# Fitting a helical minibinder to a DUF7684 surface

How can a small protein cover a surface where aromatic rings sit among acidic side chains? Burying a ring is usually favorable, but burying a carboxylate costs it the water around it, and a polar partner must make up the loss. This site on a DUF7684 domain-containing protein from Erythrobacteraceae poses that problem to a two-helix binder of 72 residues.

Target sequence: MAPKYLQLEQGQQPPSLEAKSYRLVIVAEEEVPDEWRNRVANWIWSIGARYVIAWGCSCEEWHDSVDWANLEAFDFGKVPDKDHIMTTWHAKEPLSEAFWFAGFCADHPDLELSETIILHISAVSRREEMLAQYFDSQLDQSAK

Starting binder: NKYEEFERYRAIDRPYQRPIRYLKQELRETIELIEDSDASEEEKQELIAEAEEIIYELKKKADEEMIRLRNQ

Predicted starting complex, target first:
């Protein structure tokens, strides 16, 4: 299944999407204000993302913001098993490693993830390049 | 409080990040060795699938444990 590519520039309002159990890869190519990152993380929860793989600029902070949004959705109480967002961050690695992880390892233990989103945090759209890099990373996994 | 709960999440998550990266590298190296071997293409495919299954199951169990710990 081909992933969906979405590009957001800092400050933009995220789009409306049909709520699904998404696998979402954050490709952060610019630094962003904390407040906006936190709003995007709340949106990530709201659209149904349940596995989030963060790579790039301040990727640990993206990971932290998503975990915070997940907890906040339940008033920092108990989160049902299927509503936990699994999160990873991939510092000091090439983007190909994050994409490989998304395709090979990022399955949620309590639900099936229906679709993959590449969320590109950048002022510039690079749809064709991002999709090509994603698929190239999957070919290494599929060595016949 | 909310900061304490967040820090508890981080303490649970942290032990699993490093092993996952290590397992990724181990799998890649194993696949390369299999591809470079004299095995038939059928045997190579079976060996790669077996290696992938082992890594996949280890990661799946780690994620299950992480959720269980978060909810304690």
């Amino acid at each position: 299944m081909a992933p969906k590519y979405l590009q957001l520039e800092q400050g933009q309002q995220p789009p409306s999407l049909e709520a699904k159990s998404y696998r979402l890869v954050i490709v952060a190519e610019e630094e962003v204000p904390d407040e906006w990152r936190n709003r995007v993380a709340n949106w990530i929860w709201s659209i149904g993302a349940r596995y989030v793989i963060a790579w790039g600029c301040s990727c640990e902070e993206w990971h932290d913001s998503v975990d915070w949004a997940n907890l906040e959705a339940f008033d920092f109480g108990k989160v049902p098993d299927k509503d936990h967002i699994m999160t990873t961050w991939h510092a000091k690695e090439p983007l190909s490693e994050a994409f490989w992880f998304a395709g090979f390892c990022a399955d949620h233990p309590d639900l099936e993830l229906s679709e993959t989103i590449i969320l590109h945090i950048s002022a510039v759209s690079r749809r064709e390049e991002m999709l090509a890099q994603y698929f190239d990373s999957q070919l290494d996994q599929s060595a016949k | 409080n909310k900061y304490e709960e967040f820090e508890r999440y981080r303490a649970i998550d942290r032990p699993y990040q490093r092993p996952i990266r290590y397992l990724k590298q181990e799998l890649r190296e194993t696949i390369e060795l299999i591809e470079d071997s004299d095995a038939s293409e059928e045997e190579k495919q079976e060996l790669i699938a077996e290696a992938e299954e082992i890594i996949y199951e280890l990661k799946k169990k780690a994620d299950e444990e992480m959720i269980r710990l978060r909810n304690q």

All structures and binding effects here are computed, and only experiments could confirm them. Each variant is made from the template, the best design so far, and compared with it. Target residues are always identified as such; all others belong to the binder.

## R10Y

What happens when tyrosine replaces this arginine in helix 1?

Prediction: The swap is strongly deleterious. R10 forms salt bridges with target E60 and D64, and the variant has no reliable bound arrangement. A neutral ring probably cannot compensate these neighboring acids as arginine does.

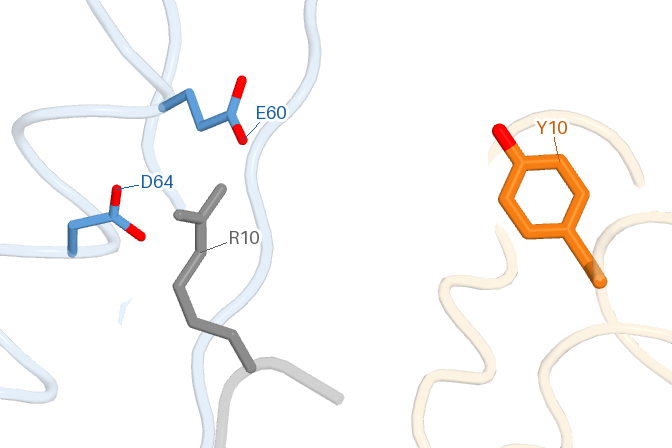
R10Y laid onto the template's pose near target E60 and D64, with the old side chain gray, the new one orange and target residues blue. Only one of the repeated predictions is pictured each time, with dashes for its possible hydrogen bonds; the discussion ignores those that don't recur across predictions.

## M66A

Does shortening this helix 2 methionine to alanine matter?

Prediction: The swap is neutral, and the template keeps M66. Methionine rests against target M86, which alanine only grazes, so this contact appears to contribute little.

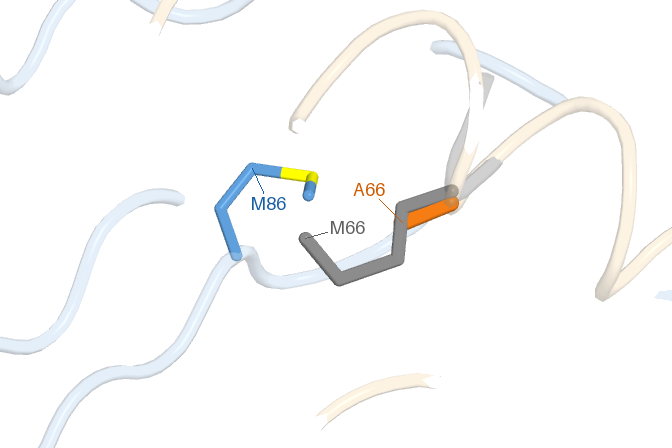
M66A beside target M86.

## L27E

How does glutamate fare in place of leucine in helix 1?

Prediction: The variant comes out far behind. L27 lies against target W100, while the glutamate version finds no dependable pose. The likely cost is placing a charge where a hydrocarbon covers the indole ring.

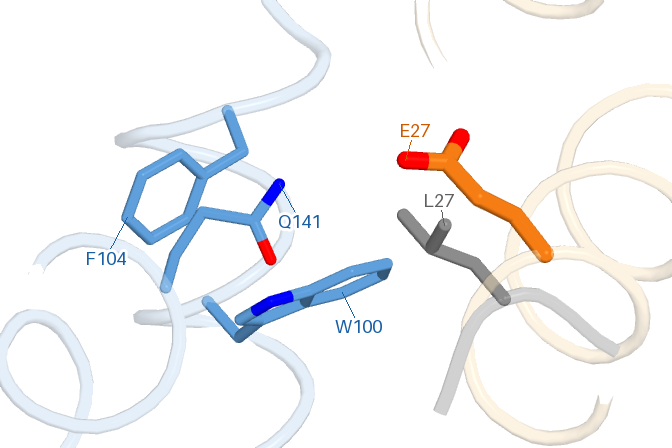
L27E with target W100, F104 and Q141.

## D13L

What follows from exchanging a helix 1 aspartate for leucine?

Prediction: Predicted affinity falls sharply, and the binder's placement becomes uncertain. D13 sits near target D67, so removing a like charge might seem helpful. The contacts do not explain the loss, a reminder that apparent repulsion is an incomplete guide.

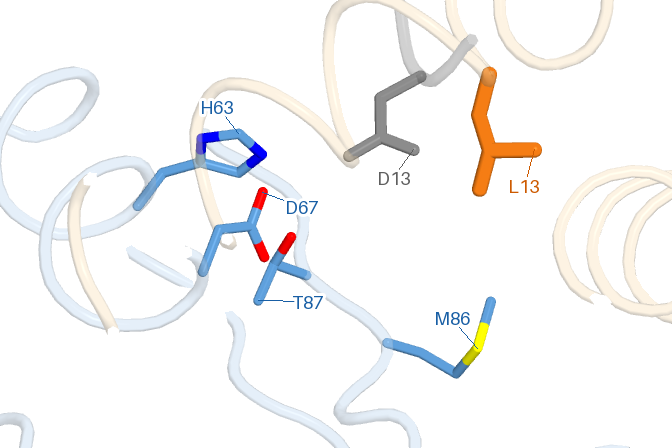
D13L laid onto the template's pose near target H63, D67, M86 and T87.

## R28I

What does isoleucine do in place of this helix 1 arginine?

Prediction: The swap is beneficial, and R28I joins the template. The salt bridge to target E97 disappears, and I28 only brushes target Q141 and K144. K24 now lies against target E97, giving up its links to target H90 and E93, while L27 loses contact with target W100. The gain may reflect this local rearrangement, since isoleucine itself touches so little.

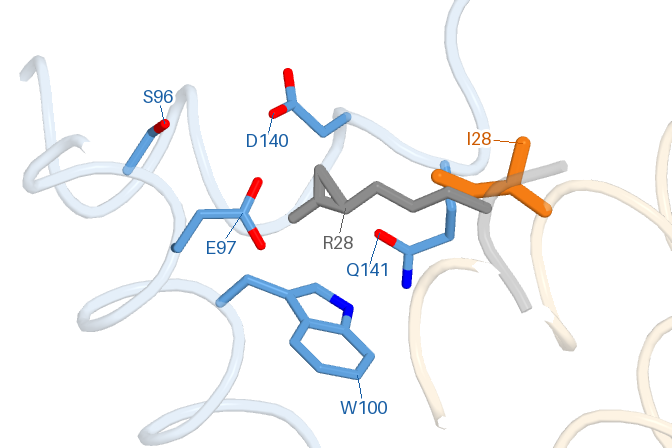
R28I with target S96, E97, W100, D140 and Q141.

## F6Y

What is the effect of adding a hydroxyl to this helix 1 ring?

Prediction: The variant comes out behind. Both rings contact target D64, W68 and L71. Tyrosine adds a hydrogen bond to target D64, but R10 loses its packing against that residue. The new bond may not repay the cost of taking the hydroxyl out of water.

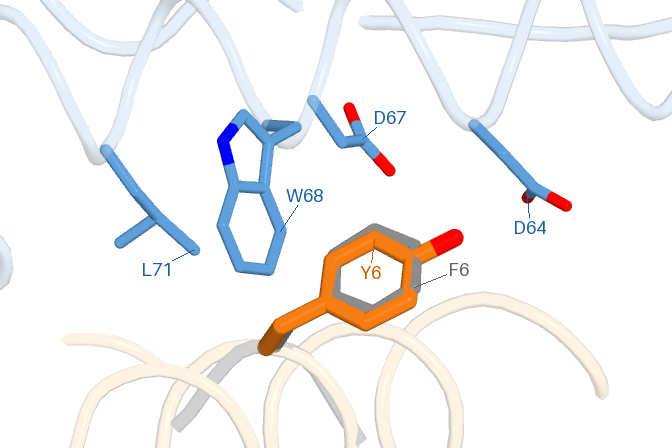
F6Y among target D64, D67, W68 and L71.

## K2V/Y3M

How do valine and methionine serve at the start of helix 1?

Prediction: Together they are deleterious. K2 leans on target W68 and F76, and Y3 on target W68. Neither replacement holds a lasting contact, and the binder shifts. This end may help position the helix, though the swaps cannot be judged separately.

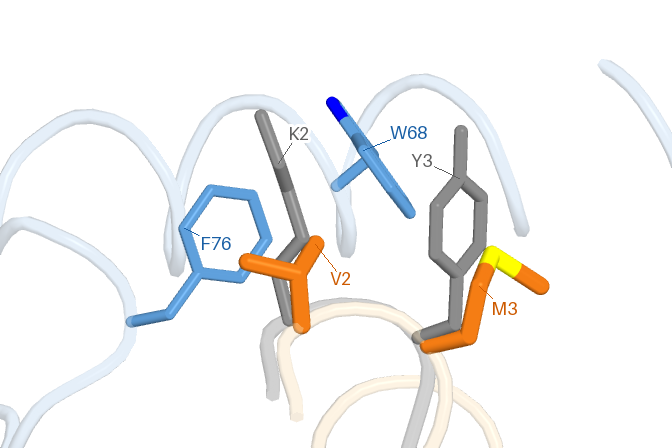
K2V/Y3M near target W68 and F76.

## K2I/D63A

What if isoleucine in helix 1 accompanies alanine in helix 2?

Prediction: Predicted affinity falls steeply, with no convincing pose remaining. In the template, K2 touches target W68 and F76, while D63 hydrogen-bonds to target Y51 and fits against target M86 and P109. Alanine cannot make that bond, but either swap could be responsible.

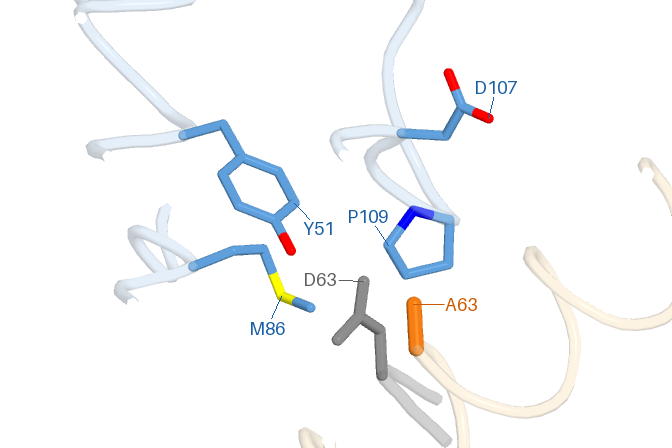
D63A with target Y51, M86, D107 and P109.

## F6Y/R21F

How does F6Y fare with a phenylalanine added farther along helix 1?

Prediction: The pair comes out far behind. Y6 again hydrogen-bonds to target D64. F21 hardly reaches target E93, the salt-bridge partner of R21, and N71 loses packing against target H84. Because F6Y alone costs less, R21F probably adds to the damage.

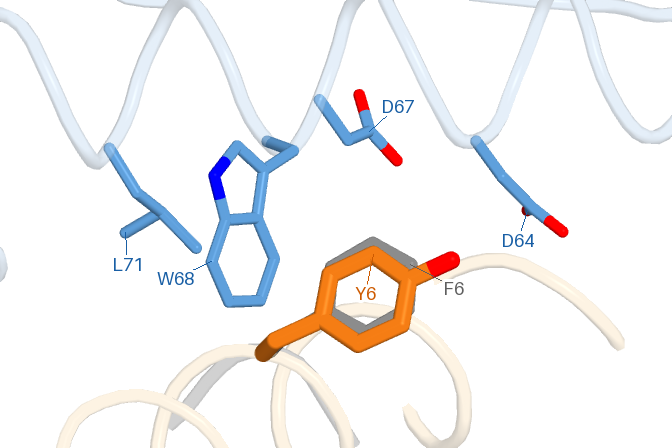
F6Y in the paired variant, with target D64, D67, W68 and L71.

## R14Q/R21F

What happens when two helix 1 arginines become uncharged?

Prediction: The combination is strongly deleterious. Q14 still touches target W89, but offers target E60 a hydrogen bond in place of a salt bridge. The bridge from position 21 to target E93 also goes, and the binder moves. Reduced charge pairing is a plausible cause.

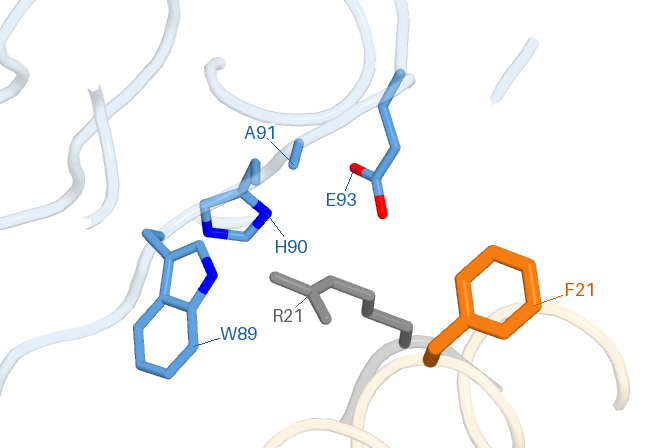
R21F near target W89, H90, A91 and E93.

## Y9W

How does a larger aromatic side chain do at this helix 1 position?

Prediction: Predicted affinity rises, and Y9W is carried forward. Y9 rests on target L71, whereas W9 spreads across target D67, N70, L71, V79 and H84. The broader ring seems to fill the space better. Elsewhere, L23 meets target W100 and R70 hydrogen-bonds to target H84, although R21 loses its bridge to target E93.

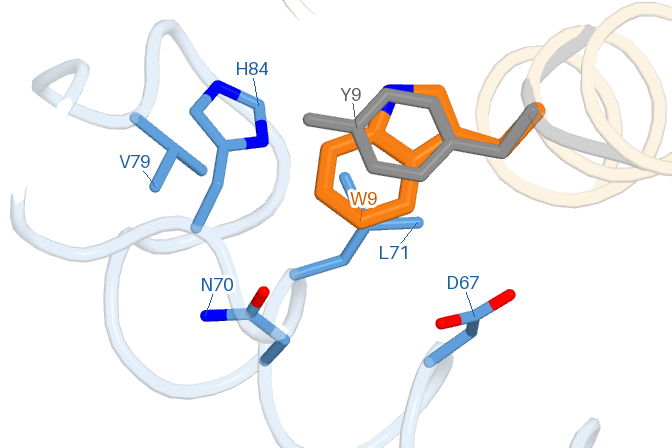
Y9W with target D67, N70, L71, V79 and H84.

## E64M

Does replacing a helix 2 glutamate with methionine make a difference?

Prediction: The swap is neutral, so E64 stays. Both side chains lie against target P109, and extra hydrophobicity brings no evident reward.

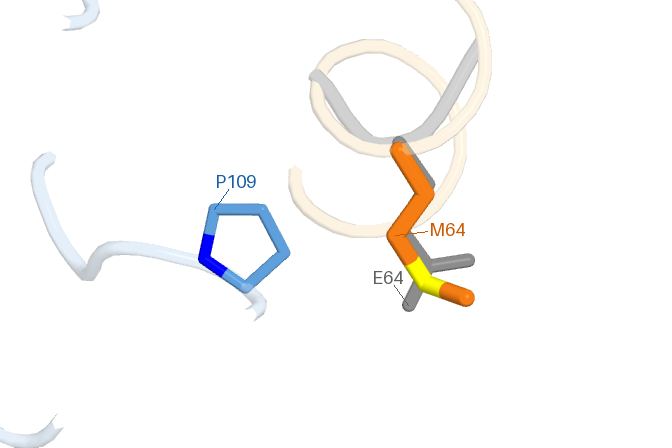
E64M beside target P109.

## E64Q

What about glutamine at the same position?

Prediction: The variant comes out about level and is not kept. Contact with target P109 persists, while L23 loses touch with target W100. Acid, thioether and amide perform alike, suggesting that charge matters little here.

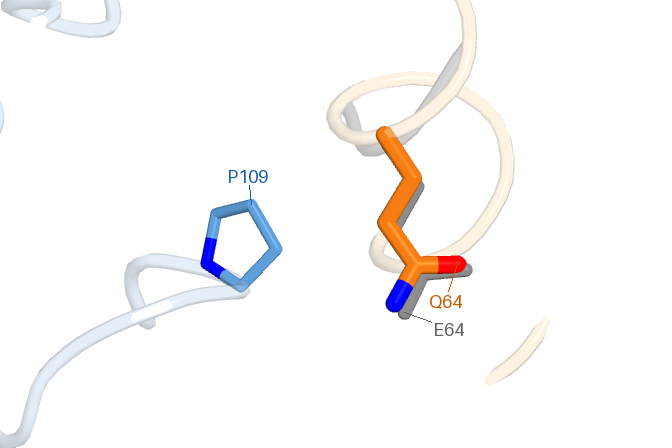
E64Q beside target P109.

## Q17M

What does methionine do in place of glutamine midway along helix 1?

Prediction: The swap is deleterious. Q17 hydrogen-bonds to the backbone of target W89; methionine touches target T88 and W89 without that bond. I20 and L23 also lose contact with target T88 and W100, respectively, though the N71 backbone gains a bond to target K78. Position 17 appears to prefer a hydrogen-bond donor.

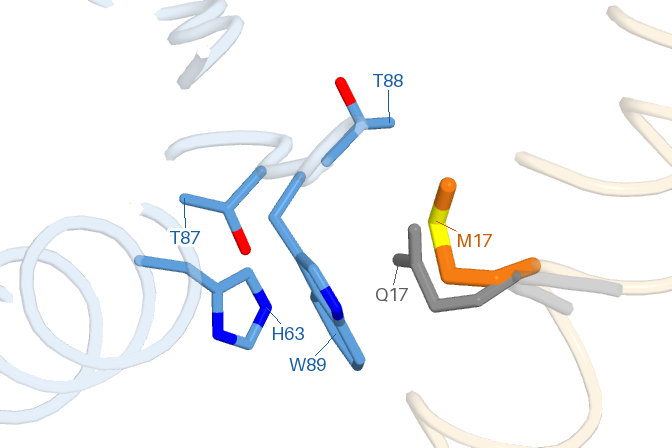
Q17M with target H63, T87, T88 and W89.

## I20V/N71V

What results from placing a valine in each helix?

Prediction: Predicted affinity falls. V20 keeps contact with target F101 but no longer reaches target T88. V71 touches target H84 without asparagine's hydrogen bonds to target D81 and H84, and L23 leaves target W100. The missing bonds are a reasonable suspect, but neither swap is isolated.

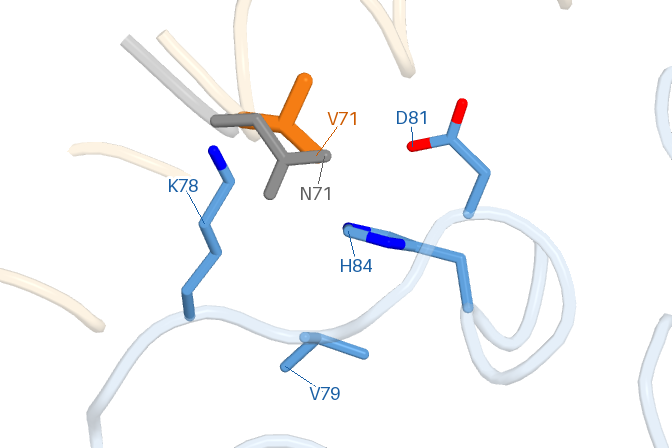
N71V with target K78, V79, D81 and H84.

## Q17K/I20V

How does I20V fare alongside lysine at position 17?

Prediction: The pair comes out ahead and becomes the template. K17 trades glutamine's contacts with target W89 for a salt bridge to target D67 and hydrogen bonds to target H63 and T87, including the latter's backbone. V20 retains target F101. The new network may outweigh the loss of bridges from R14 to target E60 and from R70 to target D67, although this variant alone cannot assign credit.

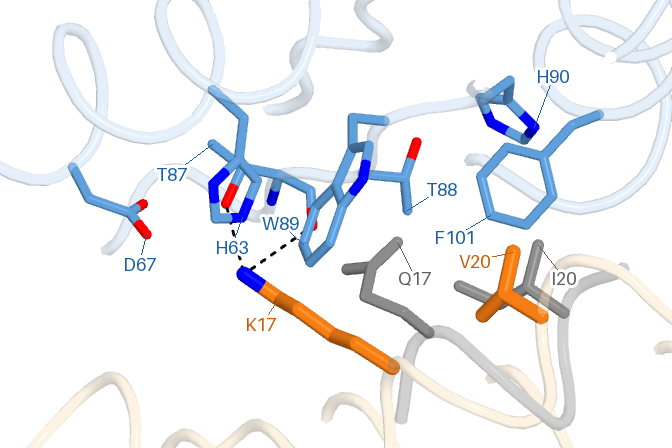
Q17K/I20V with target H63, D67, T87, T88, W89 and F101.

## K17Q

What happens if glutamine returns while V20 remains?

Prediction: The reversal is deleterious, so K17 stays. Q17 bonds to the backbone of target T87 and W89, and R70 regains its links to target D67 and I85, yet these do not make up the difference. This comparison isolates lysine's advantage, which probably comes from combining positive charge with hydrogen bonding.

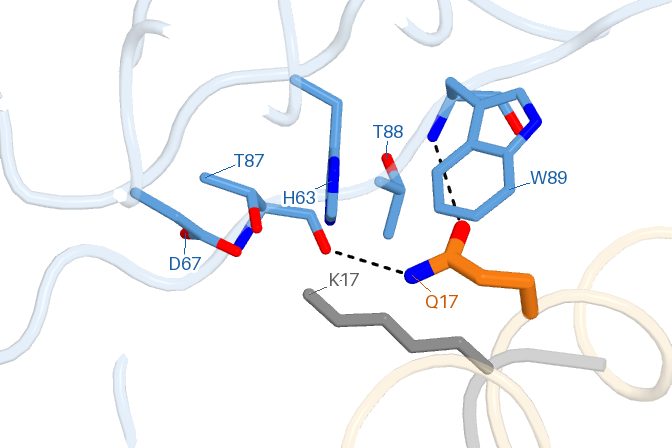
K17Q with target H63, D67, T87, T88 and W89.

## F6L/Y56E

What follows when each helix exchanges an aromatic residue?

Prediction: The variant comes out behind. L6 still contacts target W68 and L71, but meets target D67 instead of D64. Y56 lies against target F104 and hydrogen-bonds to target D107, whereas E56 puts a negative charge beside that acid. Repulsion or lost ring surface could explain the result, despite a new contact between K60 and target P109.

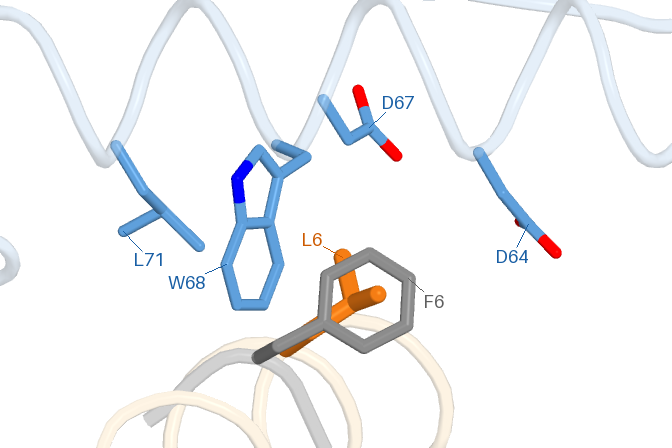
F6L with target D64, D67, W68 and L71.

## R70N

How does asparagine compare with arginine near the end of helix 2?

Prediction: Predicted affinity falls sharply. N70 touches target H84 but lacks arginine's hydrogen bond to it, and D63 loses packing against target Y51. New contacts from F6 to target D67 and R14 to target E60 do not compensate. Arginine's reach and charge may both matter, though the contacts only partly explain so large a loss.

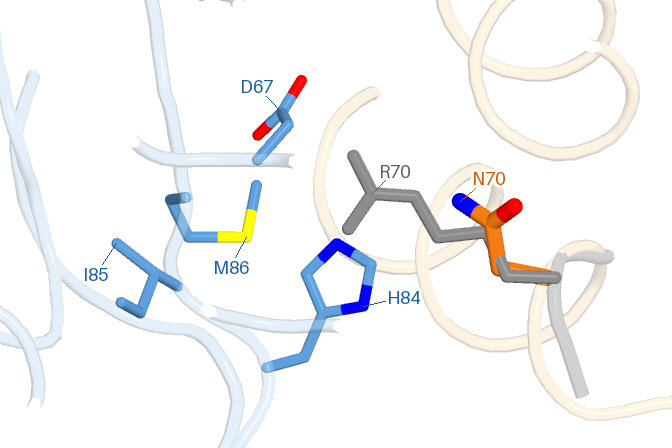
R70N with target D67, H84, I85 and M86.

## The resulting design

The best design carries Y9W/Q17K/I20V/R28I. It comes out far ahead of the starting binder in the prediction, with a confidently modelled interface.

Final binder: NKYEEFERWRAIDRPYKRPVRYLKQELIETIELIEDSDASEEEKQELIAEAEEIIYELKKKADEEMIRLRNQ

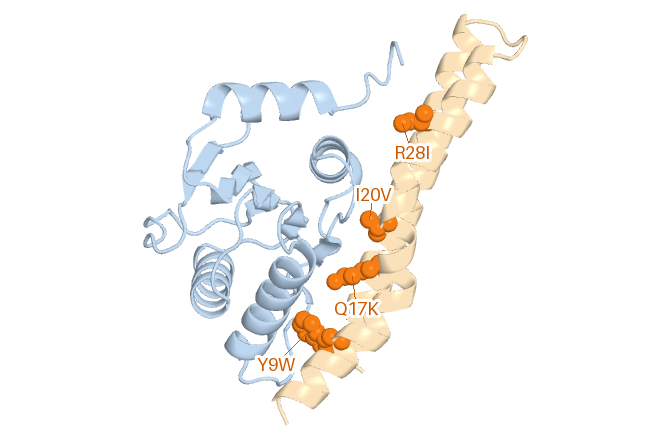
The final complex, with the target pale blue, the binder pale orange and the side chains that differ from the start as orange spheres.

## What this target wants

The predictions favor aromatic residues early in helix 1: phenylalanine at position 6 against target W68 and L71, and tryptophan at 9 reaching toward target V79 and H84. Farther along, V20, L23 and L27 provide nonpolar cover for target F101, W100 and L139, and isoleucine is preferred to arginine at 28.

Near the target's acids, they favor long, positive side chains, with R10 beside target E60 and D64, and K17 beside target D67. On helix 2, they favor R70 bonding to target H84. Y56, D63 and N71 also supply hydrogen bonds that seem worth keeping, though that evidence comes from paired swaps. Positions 64 and 66 tolerate the replacements tried.

The predictions disfavor tyrosine at 6 or 10, leucine at 13, methionine at 17, glutamate at 27 and asparagine at 70, along with the combinations that replace K2 or R21. An added hydrogen bond or a removed like charge is no guarantee of higher predicted affinity, so each swap is best judged together with what happens to its neighbors.